Scientist: A helical glutamate of archaeal signal recognition particle 19 kDa protein sits against the heavy-chain loops of this antibody Fv.

The target is: MKDYEHHIIWLDYFNKNLSKGKGRRINKSKAVFDPSMDELVEAARLAGYEPKDVNDNARYPRRSYTRSGYIMVEKKEGINKSTVLNRIAEALLQIRSRRGK

The starting antibody is: VH: EVQLVQSGAEVKKPGASVKVSCKASGYNFKYSYIHWVRQAPGQGLEWIGGIYLLLDLTVYRRKFQGRVTMTADTSTSTVYMELSSLRSEDTAVYYCARLVTGGSLGVWGQGTLVTVSS VL: DVQVTQSPSSLSASVGDRVTITCRSSQSLNDGNNFSFLSWYLHKPGKAPQLLIYEVSTRASGVPDRFSGSGSGTDFTLTISSLQPEDFATYYCMQFNIFLATFGQGTKVEIK

Co-folded model of the target and the binder:
Amino acid sequence: MKDYEHHIIWLDYFNKNLSKGKGRRINKSKAVFDPSMDELVEAARLAGYEPKDVNDNARYPRRSYTRSGYIMVEKKEGINKSTVLNRIAEALLQIRSRRGK
Amino acid sequence: EVQLVQSGAEVKKPGASVKVSCKASGYNFKYSYIHWVRQAPGQGLEWIGGIYLLLDLTVYRRKFQGRVTMTADTSTSTVYMELSSLRSEDTAVYYCARLVTGGSLGVWGQGTLVTVSS
Amino acid sequence: DVQVTQSPSSLSASVGDRVTITCRSSQSLNDGNNFSFLSWYLHKPGKAPQLLIYEVSTRASGVPDRFSGSGSGTDFTLTISSLQPEDFATYYCMQFNIFLATFGQGTKVEIK
């Protein structure tokens, strides 16, 4: 029996203050400083992924001393997690570039 | 069912302002991504701008910068578009539409005719 | 500034005809760090526009399978495999660059 398959997308994946060893999963040049869960949710939607199972109170294993959050998004056929992360990262950068208004 | 219901037709004189409403239902309003699109007589669809409630962000097409304002009232689940310094070329049907999956406008209001005449 | 150009501006066709409409964008949908979307809409006088295709080729819910989308880069097409009486309308493509939308000028499909 097939269950729904989802990517778990941690907020810390996108945090410019973190090294990859501390949980960042995209290039530092594409990361943002201390993103919020609201920004992650909106970035996912702008990147074409509907967030589900939003959790803003979980501890990311690689940075267990502080709280992180995550969202879950459904996998799309032929699209790997790295592509999903890069699209969300682009959306986060564009959110940040416009919020100074 | 997600629905967008717009205010009724308006007749305005040049130089006035118009404020069109778009009442949303059938989803959590704080996740509203409402865009405004118009069609003048004999013309195609023209994007005006959008409001993103959770981000507290508005984005306008450069042509409309300084003349358009988009706001929201969470207590009534309503988005507004106000266009000022009206001219005859602003005569159009104005639509609100919700941005949905895939960067697309999946749900549309019924349209509001705004007529600008002297 | 993204420019989106449709071709043709109008066409005449009969019921049963295959119709192809093209959309060309001045910016690629995938440009290294940039990502954008391409969608197609149907519009009839007196009615609100209706989403047909999103993400280049995905049909919206309830859209008949005679409608298909294809393309990549800057060049995209909408195809109606066998035109029906209800398909006489104006068709628009739209490019969405995260916060910004740009419509093509439209293609009117008329009865021959």

How should I read the variants?

Colleague: All structures and binding changes here are a model's predictions, not measurements. HC and LC mark the antibody's heavy and light chains, each numbered sequentially. Unprefixed residues, like that glutamate, Glu42, are the target's. Each trial is ranked against the reference, the best design so far.

Scientist: What does HC Leu55→Asn do in CDR-H2?

Colleague: It is far less likely to bind, by the model. Leucine rests against Glu42 and Ile95, whereas the asparagine variant has no reliable placement. Losing a nonpolar partner for Ile95 may be the cause.

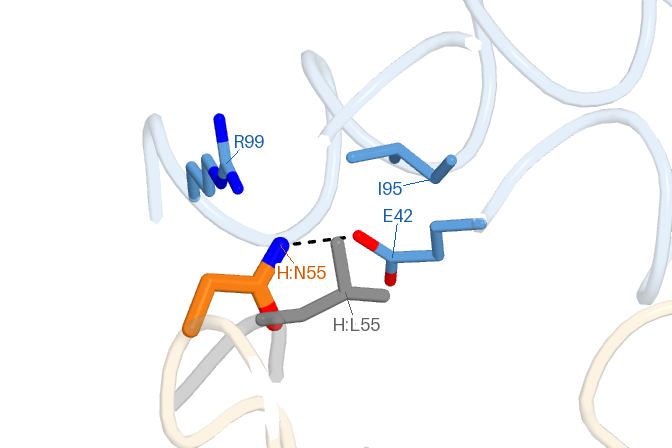
HC Leu55→Asn, with the old side chain gray, the new one orange, and target residues Glu42, Ile95 and Arg99 blue. Dashes in these pictures mark polar contacts in a single prediction; only those that persist from model to model count as bonds in the text.

Scientist: And HC Tyr31→Phe, in CDR-H1?

Colleague: The prediction is about level, so tyrosine stays. It lies against Arg45, while phenylalanine only grazes Val41, Glu42 and Arg45. The hydroxyl seems to contribute little.

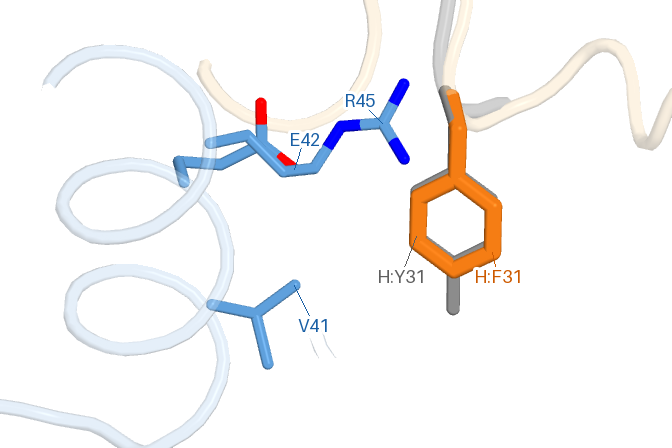
HC Tyr31→Phe beside Val41, Glu42 and Arg45.

Scientist: What about HC Tyr31→Ser?

Colleague: That comes out ahead in the prediction and becomes the reference. Serine hardly reaches Arg45, giving up tyrosine's packing, so the contacts don't explain the gain. A smaller residue may simply fit more easily.

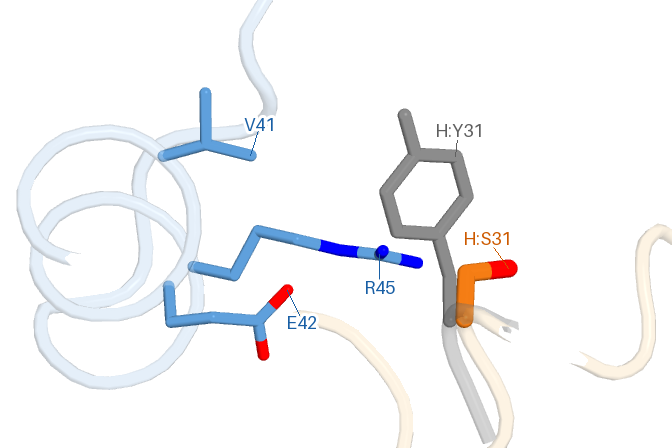
HC Tyr31→Ser beside Val41, Glu42 and Arg45.

Scientist: How does LC Phe35→Lys fare in CDR-L1?

Colleague: The modelled interaction gets weaker. Phenylalanine covers Ala47, Arg87 and Glu90. Lysine keeps only Arg87, and their neighbouring positive charges probably repel. Elsewhere, HC Thr101 loses its Gly48 contact and its hydrogen bond to Glu50.

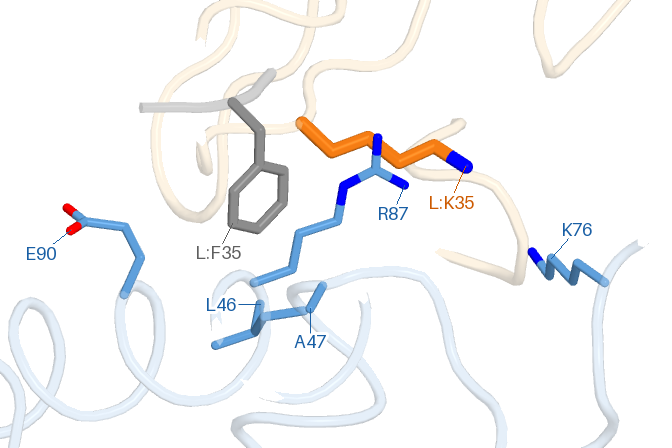
LC Phe35→Lys with Ala47, Arg87 and Glu90.

Scientist: And HC Gly102→Asp, in CDR-H3?

Colleague: It is expected to enhance affinity and is carried forward. Glycine skims Gly48, and aspartate makes no lasting target contact, but the adjacent HC Thr101 gains packing against Arg45. The effect may be indirect, with the loop settling differently without its flexible glycine.

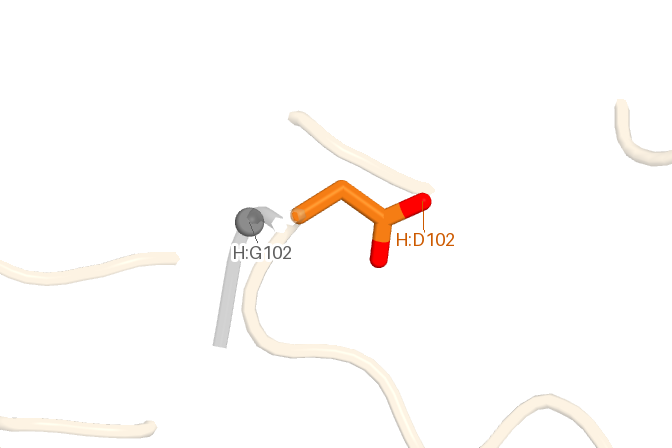
HC Gly102→Asp, with no target residue near enough to show.

Scientist: What happens with HC Leu55→His?

Colleague: It comes out far behind in the prediction. The reference leucine contacts Glu42 and Ile95 and has a backbone hydrogen bond to Arg99. The histidine variant cannot be placed with confidence, perhaps because a polar ring substitutes poorly for an aliphatic chain.

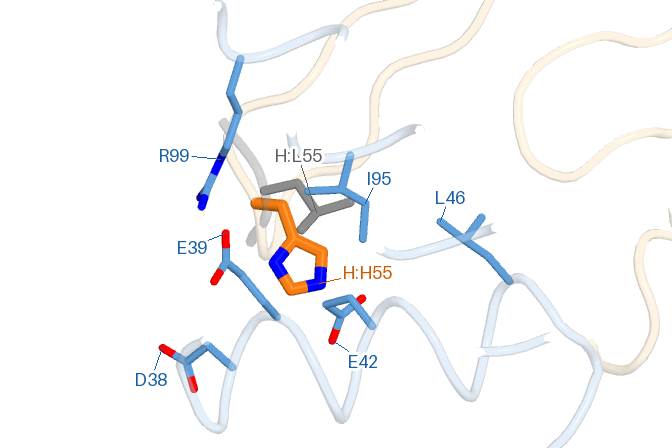
HC Leu55→His, overlaid on the reference pose, with Glu42, Ile95 and Arg99.

Scientist: And LC Asn33→Tyr, in CDR-L1?

Colleague: Predicted binding is essentially unchanged, so asparagine remains. It just brushes Lys30, while tyrosine leans on Lys30 and Asn86. The added contact brings no evident benefit.

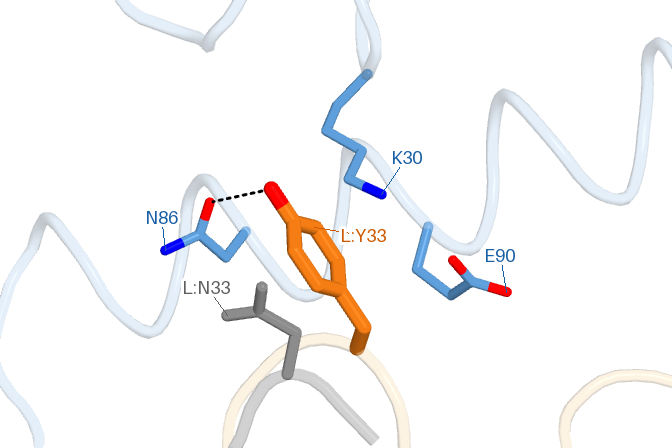
LC Asn33→Tyr near Lys30, Asn86 and Glu90.

Scientist: What does HC Leu55→Glu give?

Colleague: A much weaker modelled interaction, with no dependable pose. The substitution puts a negative charge where leucine meets Glu42 and Ile95. Repulsion could contribute, but asparagine and histidine also fare badly, suggesting that lost hydrophobic fit is the shared problem.

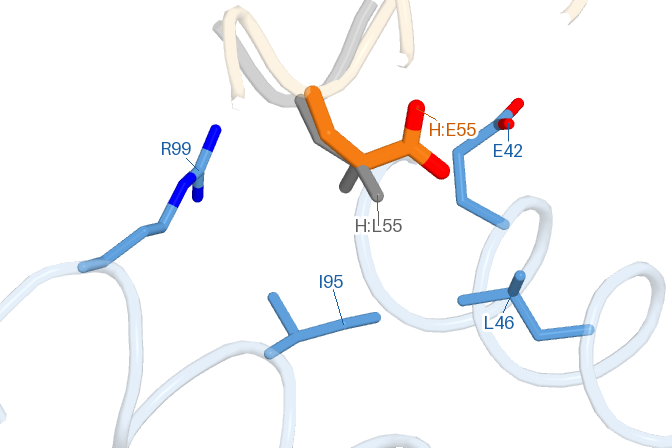
HC Leu55→Glu, overlaid on the reference pose, with Glu42, Leu46, Ile95 and Arg99.

Scientist: How about LC Phe37→Ile, in CDR-L1?

Colleague: That is expected to reduce affinity. The ring lies over Ala47 and Gly48, where a helix gives way to a loop, while isoleucine scarcely reaches Gly48. Such small target residues probably need a long, flat partner.

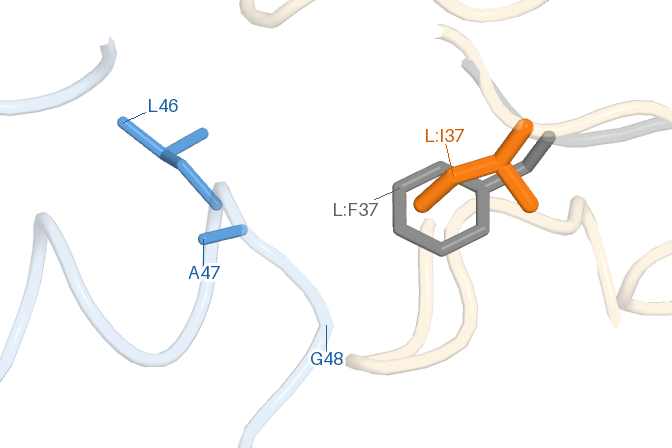
LC Phe37→Ile with Leu46, Ala47 and Gly48.

Scientist: And LC Phe99→Ile, in CDR-L3?

Colleague: By the model, it is less likely to bind. Phenylalanine spans Leu46, Gln94, Ile95 and Arg98, and isoleucine retains only Gln94 and Ile95. LC Phe96 picks up Leu46 and LC Leu100 picks up Arg98, but that apparently cannot replace a ring bridging the helices.

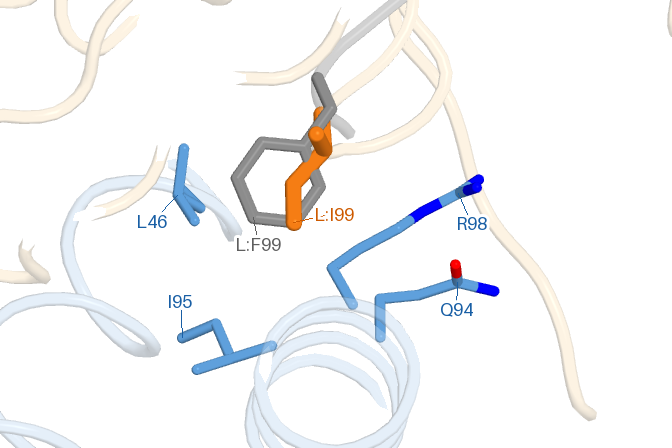
LC Phe99→Ile among Leu46, Gln94, Ile95 and Arg98.

Scientist: What comes of HC Tyr33→Arg, in CDR-H1?

Colleague: The modelled interaction gets stronger, making this the reference. Tyrosine hydrogen-bonds to Glu42 and sits against Glu42, Arg45 and Leu46. Arginine keeps the Glu42 and Arg45 packing and forms a salt bridge with Glu42, which plausibly outweighs the like charge of Arg45 nearby.

Other contacts shift too. HC Leu54 trades Glu42 for Asp38 and Val41, HC Leu55 gains Asp38 but loses its backbone hydrogen bond to Arg99, and LC Ile98 leaves Leu46.

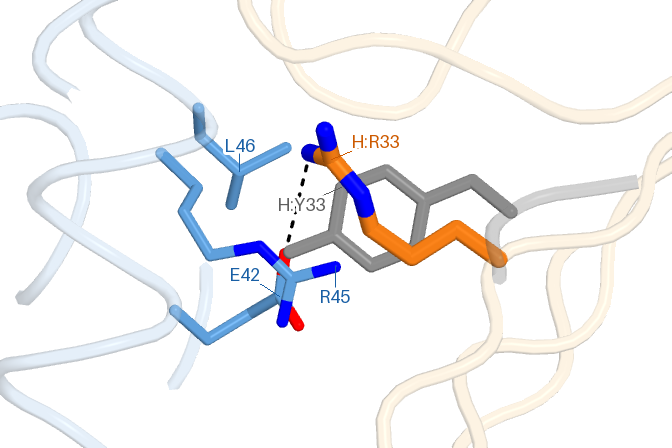
HC Tyr33→Arg with Glu42, Arg45 and Leu46.

Scientist: And LC Ile98→Leu, in CDR-L3?

Colleague: It roughly ties in the prediction, and isoleucine stays. Both isomers nestle against Ala91 and Gln94, so the position of the branch seems unimportant.

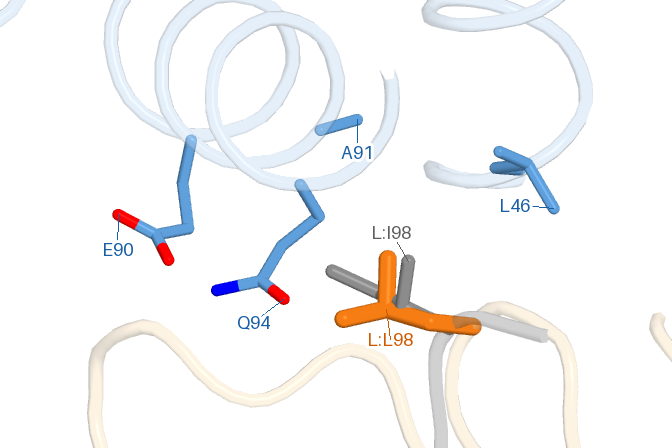
LC Ile98→Leu beside Ala91 and Gln94.

Scientist: What about HC Thr101→Phe, in CDR-H3?

Colleague: This trial comes out behind in the prediction. Both residues contact Arg45, Gly48, Tyr49 and Glu50, but phenylalanine lacks threonine's hydrogen bond to Glu50. It is also much larger, and may fit awkwardly against this target loop.

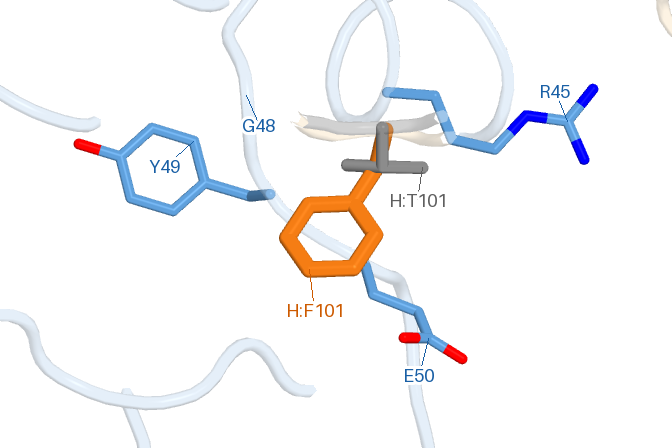
HC Thr101→Phe with Arg45, Gly48, Tyr49 and Glu50.

Scientist: How does LC Asn33→Phe compare?

Colleague: Expected affinity stays about the same, so it is not kept. In the current reference, asparagine touches Asn86, while phenylalanine meets Lys30 and Glu90 instead. As with tyrosine, a ring changes the contacts without apparent advantage.

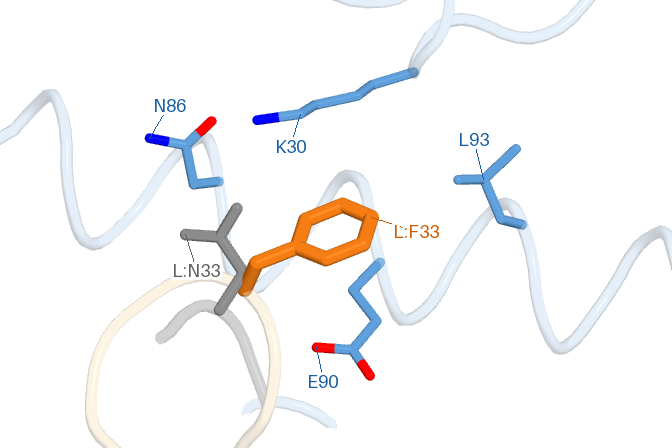
LC Asn33→Phe near Lys30, Asn86 and Glu90.

Scientist: And HC Thr101→Val?

Colleague: It is about as likely to bind, by the model, and threonine remains. Valine has a similar shape and keeps the same packing without the Glu50 hydrogen bond. That suggests the bond is dispensable and that phenylalanine's problem is bulk.

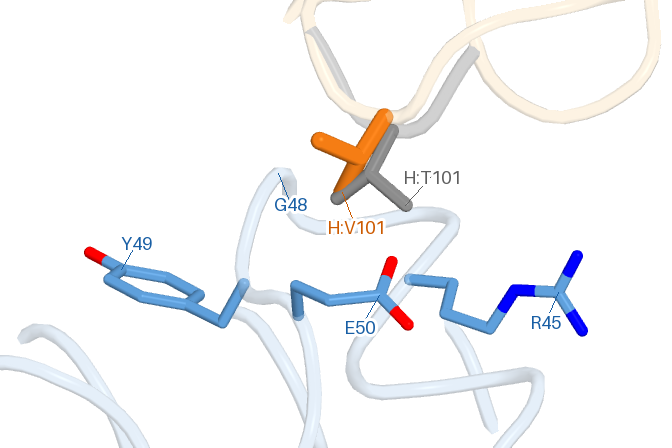
HC Thr101→Val with Arg45, Gly48, Tyr49 and Glu50.

Scientist: What does HC Ser31→Asp do?

Colleague: The modelled interaction holds steady, so serine stays. A salt bridge with Arg45 replaces the backbone hydrogen bond to it, and HC Arg33 no longer has that like charge close by. This looks favorable, yet may be offset by the cost of stripping water from the charges.

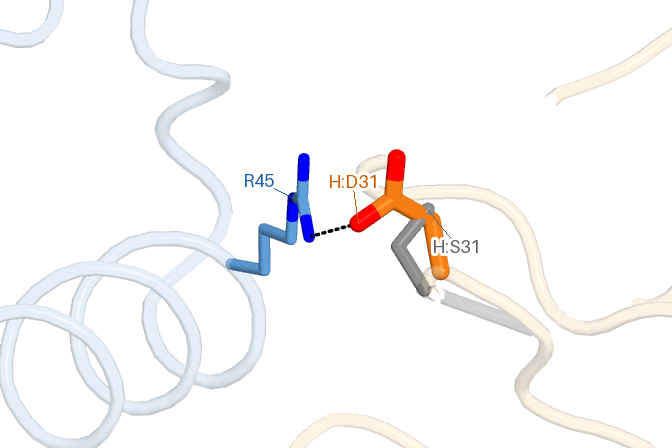
HC Ser31→Asp beside Arg45.

Scientist: And LC Leu100→Trp, in CDR-L3?

Colleague: The prediction hardly moves, and leucine is retained. Either side chain only grazes Arg98, so the larger ring seems to find no useful surface.

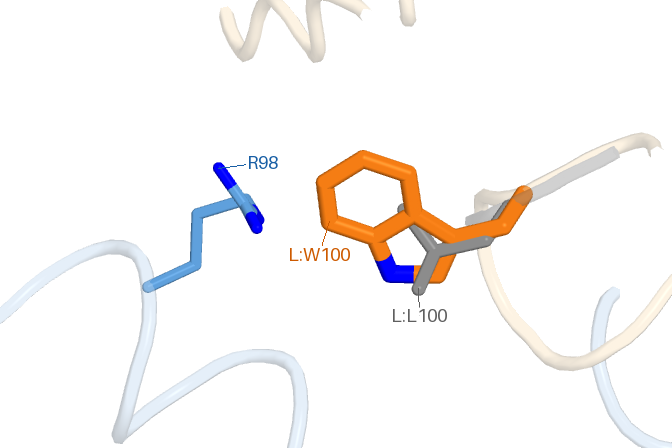
LC Leu100→Trp beside Arg98.

Scientist: Which design ranks highest overall?

Colleague: The one carrying HC Tyr31→Ser/Tyr33→Arg/Gly102→Asp. It comes out far ahead of the start in the prediction, with a confidently modelled interface.

Its sequence is: VH: EVQLVQSGAEVKKPGASVKVSCKASGYNFKSSRIHWVRQAPGQGLEWIGGIYLLLDLTVYRRKFQGRVTMTADTSTSTVYMELSSLRSEDTAVYYCARLVTDGSLGVWGQGTLVTVSS VL: DVQVTQSPSSLSASVGDRVTITCRSSQSLNDGNNFSFLSWYLHKPGKAPQLLIYEVSTRASGVPDRFSGSGSGTDFTLTISSLQPEDFATYYCMQFNIFLATFGQGTKVEIK

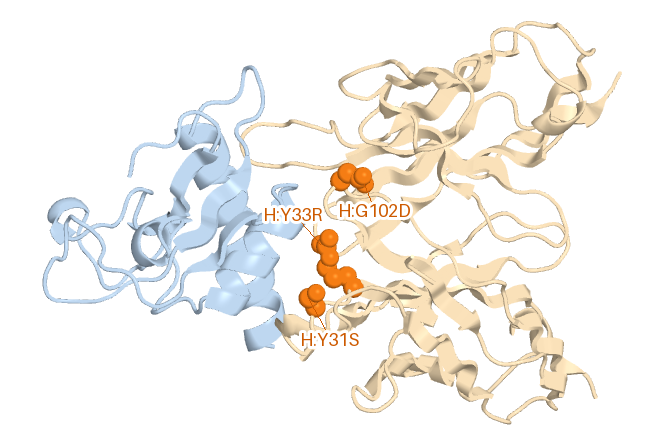
The final complex, with the target pale blue, the antibody pale orange, and side chains that differ from the start as orange spheres.

Scientist: So what does this target want from a binder?

Colleague: The predictions favor hydrophobic packing across its helices, with a positive partner for Glu42. That means leucine at HC 55 against Ile95, arginine at HC 33, and phenylalanines at LC 35, LC 37 and LC 99, covering Leu46 through Gly48 and the helix bearing Arg87 and Ile95.

They also favor compact residues nearby: serine or aspartate at HC 31, threonine or valine at HC 101, and aspartate over glycine at HC 102. LC 33, LC 98 and LC 100 tolerate the substitutions tried.

Above all, the model disfavors polar or charged replacements for HC Leu55. It also argues against lysine beside Arg87, isoleucine in place of the rings at LC 37 and LC 99, and a bulky ring at HC 101.